# Side-chain substitutions in a minibinder against VapC

The target was the bacterial ribonuclease VapC, and the binder was a 64-residue minibinder. Every structure here was modeled, and every binding outcome is a computed prediction, not a measurement.

Target sequence: MARGSIKVPAGPLVLDSSCWLEVFGATDRAKLYQNAAADPTLLVVPVVTLYEVYKTLRRIRDASIASRAAAYMQQGDVVELDAALCLAAADNGLPFADSLIYATALARGATLWTQDAHFDGLPGVKYFPKS

Starting design: GGSPEAQIEKRKELKRLAKMIEFYKFLIVAFKAKGSGPYNQEMIADLKQNLKETQEAYARVAAL

This is the structural model for those sequences.
Amino acid sequence: MARGSIKVPAGPLVLDSSCWLEVFGATDRAKLYQNAAADPTLLVVPVVTLYEVYKTLRRIRDASIASRAAAYMQQGDVVELDAALCLAAADNGLPFADSLIYATALARGATLWTQDAHFDGLPGVKYFPKS
Amino acid sequence: GGSPEAQIEKRKELKRLAKMIEFYKFLIVAFKAKGSGPYNQEMIADLKQNLKETQEAYARVAAL
Repeated sequence: MARGSIKVPAGPLVLDSSCWLEVFGATDRAKLYQNAAADPTLLVVPVVTLYEVYKTLRRIRDASIASRAAAYMQQGDVVELDAALCLAAADNGLPFADSLIYATALARGATLWTQDAHFDGLPGVKYFPKS
Repeated sequence: GGSPEAQIEKRKELKRLAKMIEFYKFLIVAFKAKGSGPYNQEMIADLKQNLKETQEAYARVAAL
């Protein structure tokens, strides 16, 4: 069985910033997310996630990796911020960036994949613990 | 199929597969740039297999 046959999730999907960083940072956990990340027709990308992934890759890898990752992520459905989205985020009780990511996932009916325990147990979240 | 609907679906699938090919090529670069340890070599081999399968899928759809 070919490794590329790992199940691709159904429906629209948000990967939070740490999931993207596992993939583009070429870490031991990249294989958890790489097949989901490979199909841009599934991807919903909060604009804050684009910022966080680009900024972090500039610091820990290099400008070329960061620019290519950002260009790839922009092939998904990049969701800009507007007032309604920001107000919905402000109401959900999460820290700043997490609140915007979760509100974006809800606005698009997307499942949010995350390694961040802040999200564990929230509706529409698939949590991948690091332990 | 030669119907207009079938040609639209074929073009959508080719575009999707082309983007997946682009992704796997990029990941191979990202892993190579990180280092050459046994784990990275194994991951690169797996990514090359995924790339090959995606390119073969592209060729099959293109031939329809």

In the starting design, helix 1 made most of the contacts. Binder Phe23, Phe26 and Leu27 gathered around target Phe24, with Phe23 also reaching target Val23, Gln34, Ala37, Ala38 and Tyr72. At one end of this patch, binder Arg16 formed a salt bridge with target Asp39. At the other, binder Phe31 and Lys34 met the target loop spanning Ala26 to Asp28. From helix 2, binder Tyr39 hydrogen-bonded to that loop's backbone, and Met43 lay against target Lys31.

Each candidate was built from and compared with the parent sequence, meaning the best design at that point.

## Candidate 1: K34R

The predicted binding outlook for K34R was negative, and the parent sequence was retained. Binder Lys34 had hydrogen-bonded to the backbone of target Gly25 and Ala26. Arginine kept the Ala26 bond and traded the other for a salt bridge with target Asp28. Elsewhere, binder Phe23 and Leu27 lost contact with target Phe24, and binder Ala30 lost its backbone bond to target Arg61. These losses may have outweighed the new charge pair.

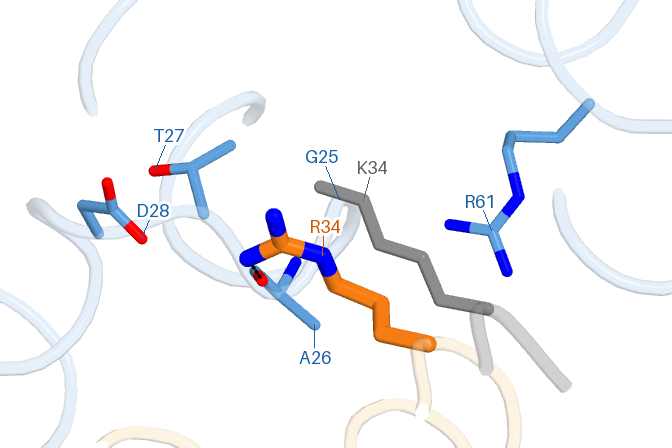
K34R, with the old side chain in gray, the new one in orange, and target Gly25, Ala26, Thr27, Asp28 and Arg61 in blue. Here and below, any dashes link polar atoms that lie close in one sampled model; the discussion ignores those that don't recur across predictions.

## Candidate 2: F31I

The modeled grip of the F31I variant neither tightened nor loosened, so Phe31 stayed. Its ring had rested on target Ala26 and Ala30, whereas the smaller isoleucine reached only Ala26. Binder Phe23 and Lys34 also shed some contacts. A branched hydrophobic side chain appeared adequate at this part of helix 1.

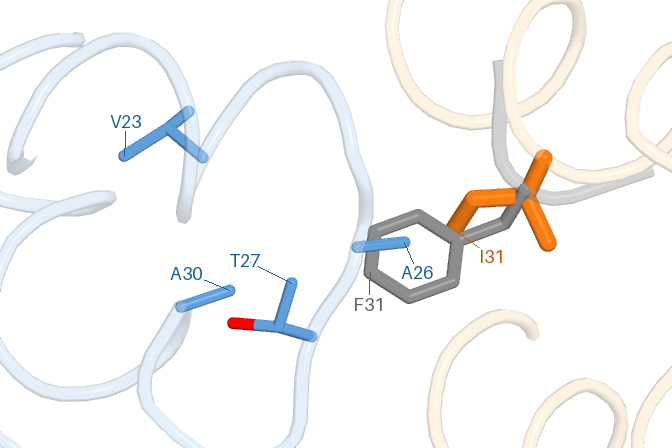
F31I beside target Val23, Ala26, Thr27 and Ala30.

## Candidate 3: F23Y

The F23Y substitution seemed to help predicted binding, and it entered the parent sequence. Tyrosine preserved the ring's contacts with target Val23, Phe24, Gln34, Ala37, Ala38 and Tyr72, and added a hydrogen bond to the backbone of Gln34. Since it differs from phenylalanine only by a hydroxyl, the gain probably came from adding a polar anchor without disturbing the hydrophobic fit.

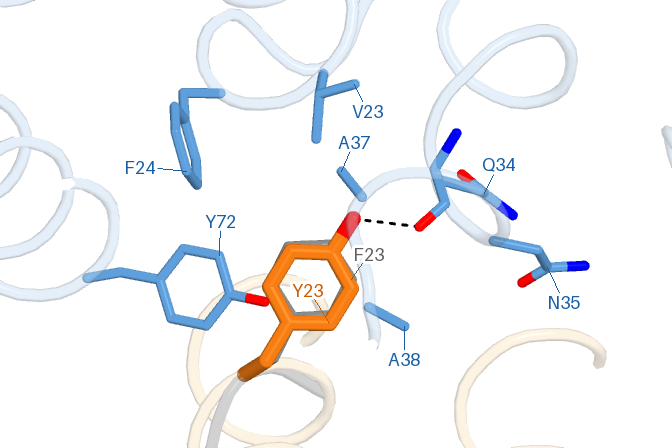
F23Y among target Val23, Phe24, Gln34, Ala37, Ala38 and Tyr72.

## Candidate 4: F26L and L47N

For the F26L and L47N variant, predicted affinity rose relative to the parent sequence, and both substitutions were carried forward. On helix 1, Leu26 still lay against target Phe24, Arg68 and Ala69 but no longer reached Ile65. On helix 2, Leu47 had only grazed target Gln34, whereas the asparagine amide hydrogen-bonded to it.

Binder Leu27 and Tyr39 gained contacts with target Gln34 and Thr27, respectively, while binder Lys19, Met20 and Tyr24 gave up interactions. Pairing two amides was a plausible source of the improvement, but neither substitution was tested alone.

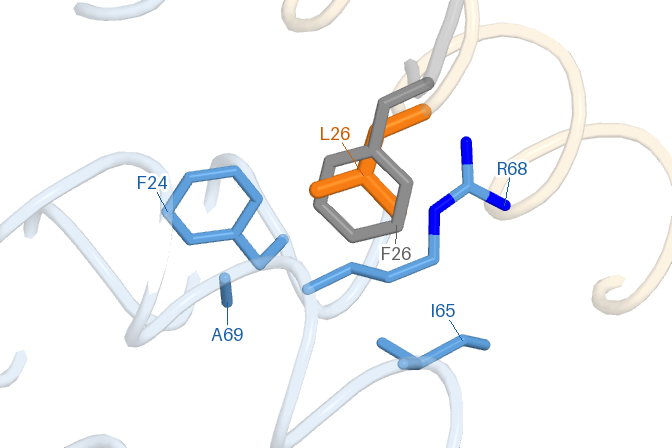
F26L beside target Phe24, Ile65, Arg68 and Ala69.

## Candidate 5: Y23W

The computed binding outlook for Y23W was strongly negative, and Tyr23 was kept. Tryptophan retained all of tyrosine's partners, including the backbone bond to target Gln34, and also reached target Trp20. However, binder Leu26 came away from target Ala69, binder Leu27 from target Phe24, and binder Lys34 lost its bond to target Ala26. The larger indole may have fitted only by displacing the rest of helix 1.

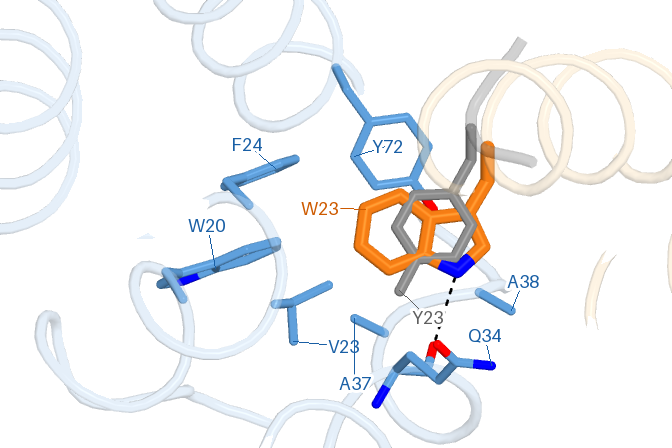
Y23W among target Trp20, Val23, Phe24, Gln34 and Tyr72.

## Candidate 6: E42I and N47D

The predicted grip of the E42I and N47D variant loosened sharply, and both substitutions were dropped. In the parent sequence, these helix 2 residues supplied a salt bridge to target Lys31 and a hydrogen bond to target Gln34. The variant could not be placed reliably, so its contacts were unknown. Isoleucine cannot pair with a charge, and aspartate replaces a hydrogen-bond donor with a charged group. Either could have contributed.

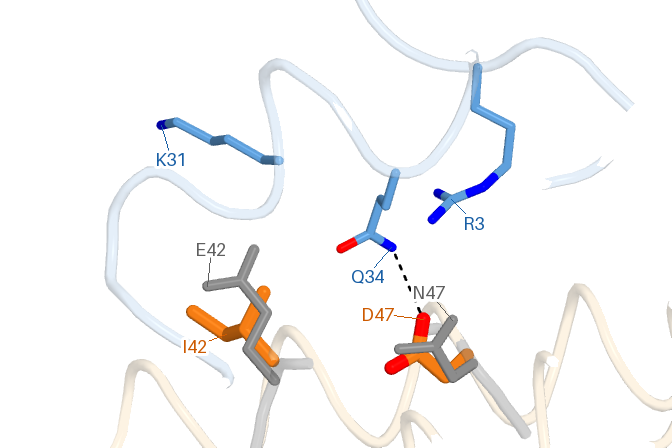
E42I and N47D with target Arg3, Lys31 and Gln34.

## Candidate 7: A33G and K34R

Together, A33G and K34R seemed to do nothing to predicted binding, and neither was adopted. Binder position 33 only brushed target Arg61, before and after. Arg34 kept the backbone bond to target Gly25, lost the one to Ala26, and lay against target Arg61, bringing like charges together. The contacts did not clearly explain why this pair was tolerated when K34R alone had fared worse in an earlier parent sequence.

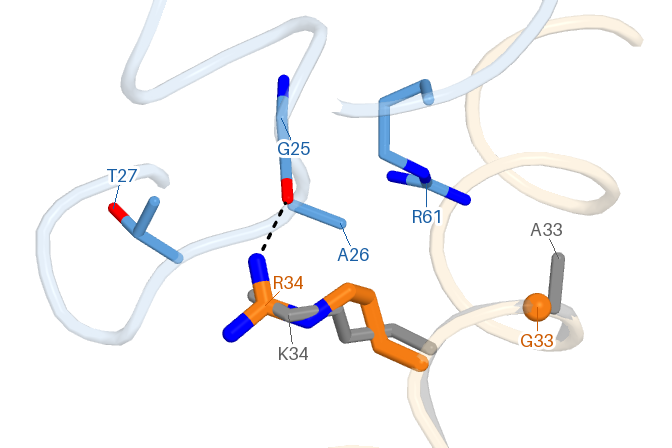
A33G and K34R near target Gly25, Ala26, Thr27 and Arg61.

## Candidate 8: R16N

For the R16N variant, computed affinity stayed level, and Arg16 remained. On helix 1, asparagine replaced the salt bridge to target Asp39 with a hydrogen bond and still touched target Thr41. A neutral polar partner apparently served Asp39 about as well as a charged one.

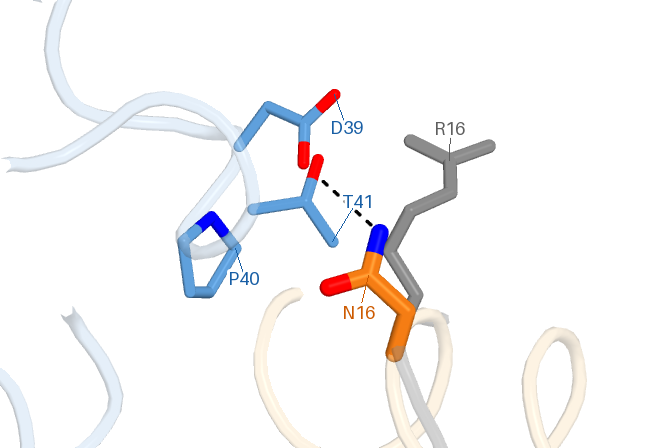
R16N beside target Asp39, Pro40 and Thr41.

## Candidate 9: R16T and Y23V

The predicted outlook for R16T with Y23V was strongly negative, so the parent sequence stood. No dependable bound arrangement emerged. The substitutions removed both the charge that paired with target Asp39 and the ring that lay among target Val23, Phe24 and Tyr72. The tolerance of R16N made loss of the ring the likelier cause, although this candidate could not separate the two.

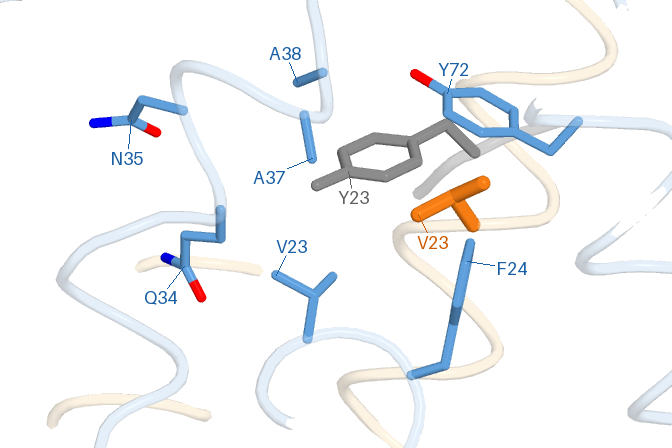
Y23V among target Val23, Phe24, Gln34, Ala38 and Tyr72.

## Candidate 10: E53R

The expected grip of the E53R variant was neither tighter nor looser, and the substitution was set aside. Binder Glu53, on helix 2, had only skimmed target Arg3 and Gly4, and arginine found no lasting partner. Tolerance of a charge reversal suggested that this peripheral position contributed little.

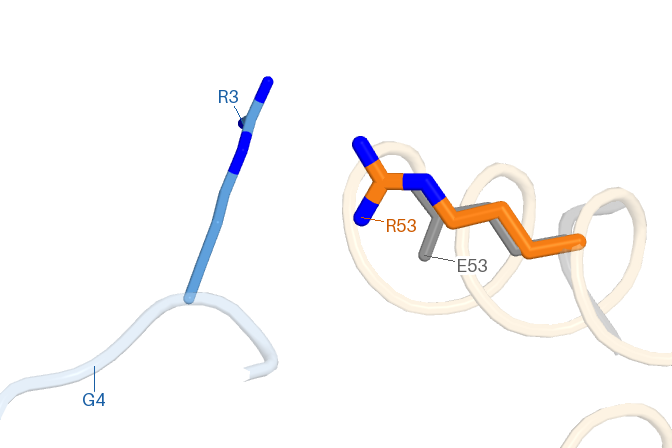
E53R near target Arg3 and Gly4.

## Candidate 11: Y23A

The Y23A substitution seemed to hurt predicted binding severely and was rejected. The binder's placement on the target became uncertain. A methyl group can neither span the surface from target Val23 to Tyr72 nor replace tyrosine's hydrogen bond to the Gln34 backbone. With nothing else changed, this result pointed to binder Tyr23 as a central anchor.

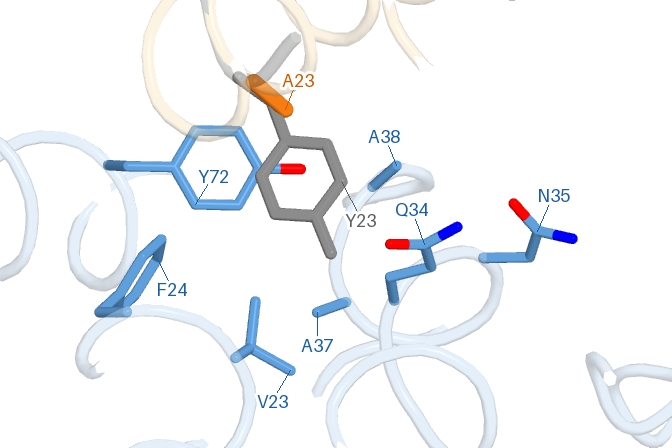
Y23A among target Val23, Phe24, Gln34, Ala37 and Tyr72.

## Candidate 12: D46Y and E53D

For the D46Y and E53D variant, modeled affinity stayed level with the parent sequence, which was retained. On helix 2, Asp46 had been marginally in contact with target Lys31. Tyrosine instead lay against target Met1 and Asn35 and hydrogen-bonded to the latter. Binder Asp53 lost glutamate's faint contact with target Arg3 and Gly4. The added contacts brought no evident net benefit, for reasons that remained unclear.

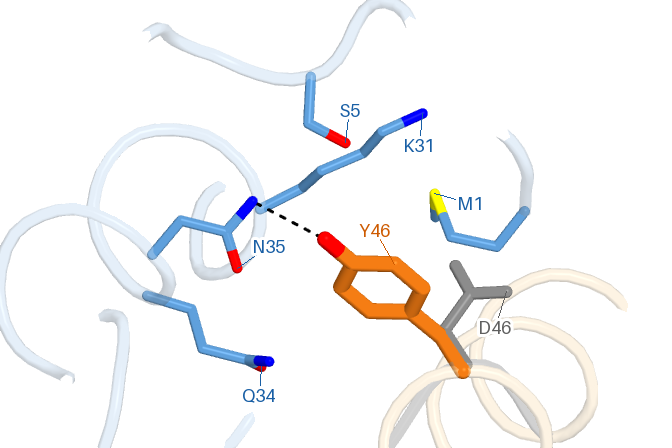
D46Y with target Met1, Lys31, Gln34 and Asn35.

## Candidate 13: K19A

The predicted binding outlook for K19A was positive, and the variant became the parent sequence. On helix 1, Lys19 had leaned on target Pro40 and Gln75, while alanine touched only Gln75. Binder Arg16 now reached target Pro40 and binder Leu26 reached target Ile65, although binder Lys34 lost its bond to the target Ala26 backbone. Replacing a long, flexible side chain with a small, helix-favoring one may have let the helix seat better.

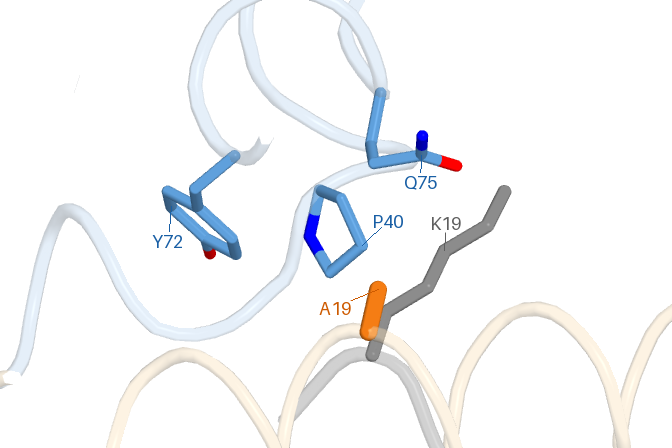
K19A beside target Pro40, Tyr72 and Gln75.

## Candidate 14: Q49I

The computed grip of the Q49I variant was essentially unchanged, and Gln49 stayed. This helix 2 glutamine had only grazed target Arg3, and isoleucine made no consistent contact. The added hydrophobic surface apparently had nothing on the target to bury against.

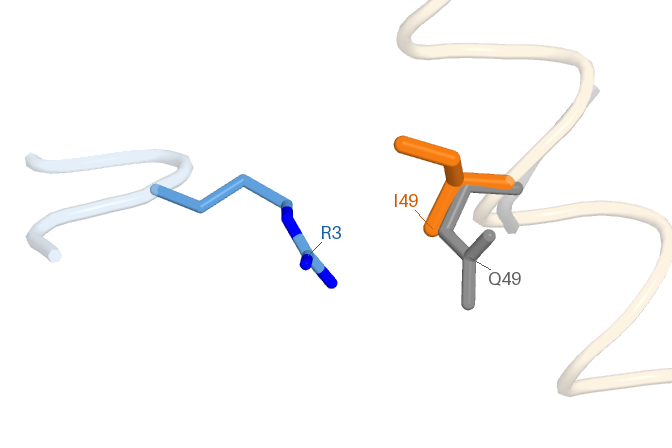
Q49I near target Arg3.

## Candidate 15: M20A

The M20A substitution seemed to make no difference to predicted binding and was not kept. On helix 1, Met20 had lightly touched target Ala38 and Pro40, and alanine brushed only Ala38. Binder Arg16 lost its salt bridge to target Asp39, and binder Tyr24 its contact with target Ala38. As with R16N, that salt bridge appeared dispensable.

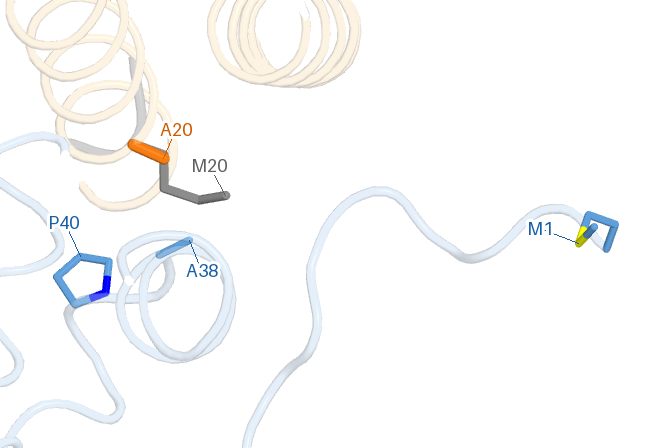
M20A with target Met1, Ala38 and Pro40.

## Candidate 16: E53Q

For the E53Q variant, predicted affinity held level, leaving the parent sequence in place. In this parent, binder Glu53 formed a salt bridge with target Arg3, whereas neutral glutamine had no stable partner. The bridge was probably worth little, as is common for charge pairs near a chain end, consistent with the other substitutions at position 53.

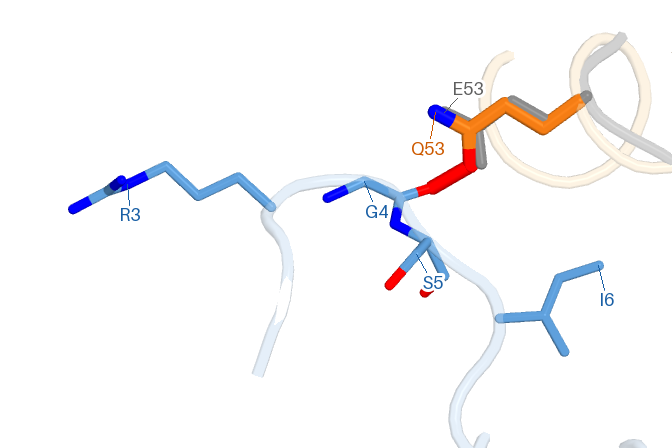
E53Q near target Arg3, Gly4, Ser5 and Ile6.

## Candidate 17: A33L

The modeled binding outlook for A33L was neutral, and Ala33 was retained. Alanine had just reached target Arg61. Leucine extended toward target Asp62 and Ile65 as well, but all of these contacts were glancing. This helix 1 position seemed to lie at the rim, where size mattered little.

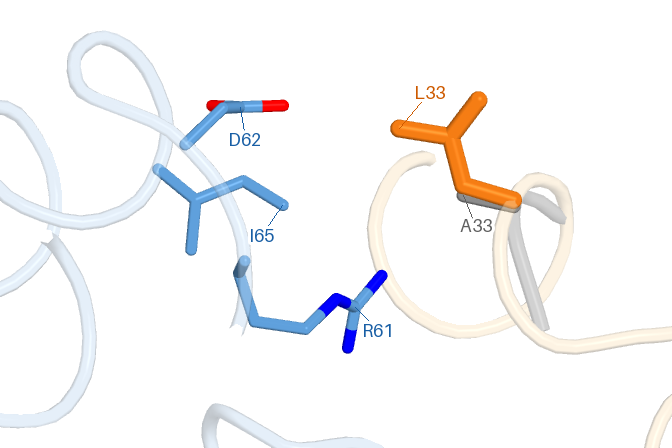
A33L beside target Arg61, Asp62 and Ile65.

## Candidate 18: Y39Q

The predicted grip of the Y39Q variant neither tightened nor loosened, so Tyr39 stayed. From helix 2, it had rested on target Thr27 and Asp28 and hydrogen-bonded to their backbone and that of Lys31. Glutamine kept only a faint contact with Asp28, and binder Glu42 lost its salt bridge to target Lys31. The contacts did not explain why such losses cost so little.

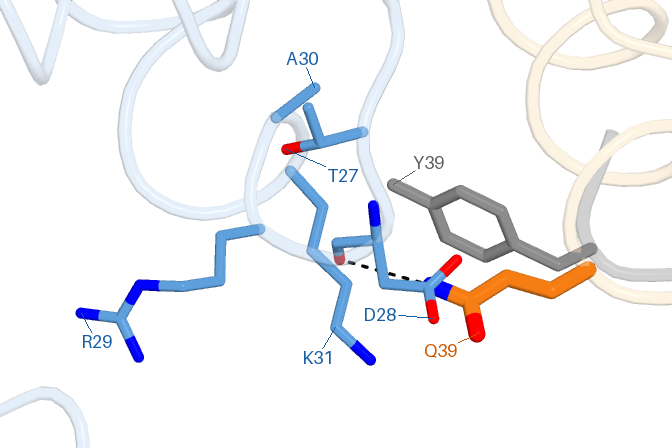
Y39Q beside target Thr27, Asp28, Arg29, Ala30 and Lys31.

## The final design

The best design overall was candidate 13, which carried K19A, F23Y, F26L and L47N. Its predicted binding was far better than that of the starting design, and its interface was modeled with confidence.

Final sequence: GGSPEAQIEKRKELKRLAAMIEYYKLLIVAFKAKGSGPYNQEMIADNKQNLKETQEAYARVAAL

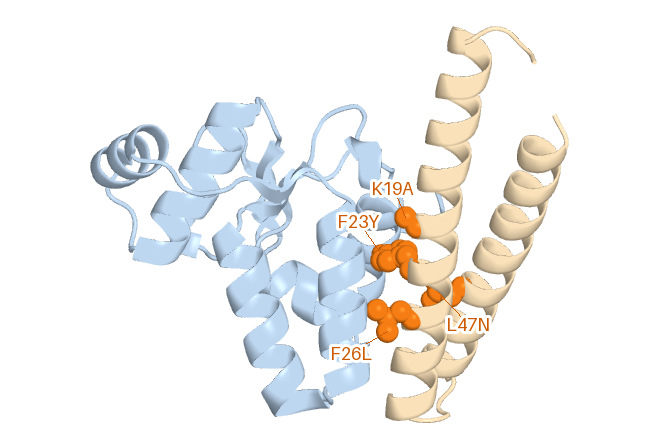
The final complex, with the target in pale blue, the binder in pale orange, and side chains that differ from the start as orange spheres.

## What this target wants from a binder

The predictions favored tyrosine at binder position 23, with its ring among target Val23, Phe24, Ala37, Ala38 and Tyr72 and a hydrogen bond to the Gln34 backbone. They also favored a small alanine at 19 and, as a pair, hydrophobic Leu26 against target Phe24 with polar Asn47 facing target Gln34. Binder Leu27 completed the hydrophobic patch but was never varied. Lysine was the safer choice at 34.

The predictions argued against enlarging binder position 23 to tryptophan or removing its ring, and against combining Ile42 with Asp47. Binder positions 16, 20, 31, 33, 39, 46, 49 and 53 each tolerated substitution without gain. Overall, modeled binding appeared to depend more on a well-seated helix 1 than on extra contacts around the rim.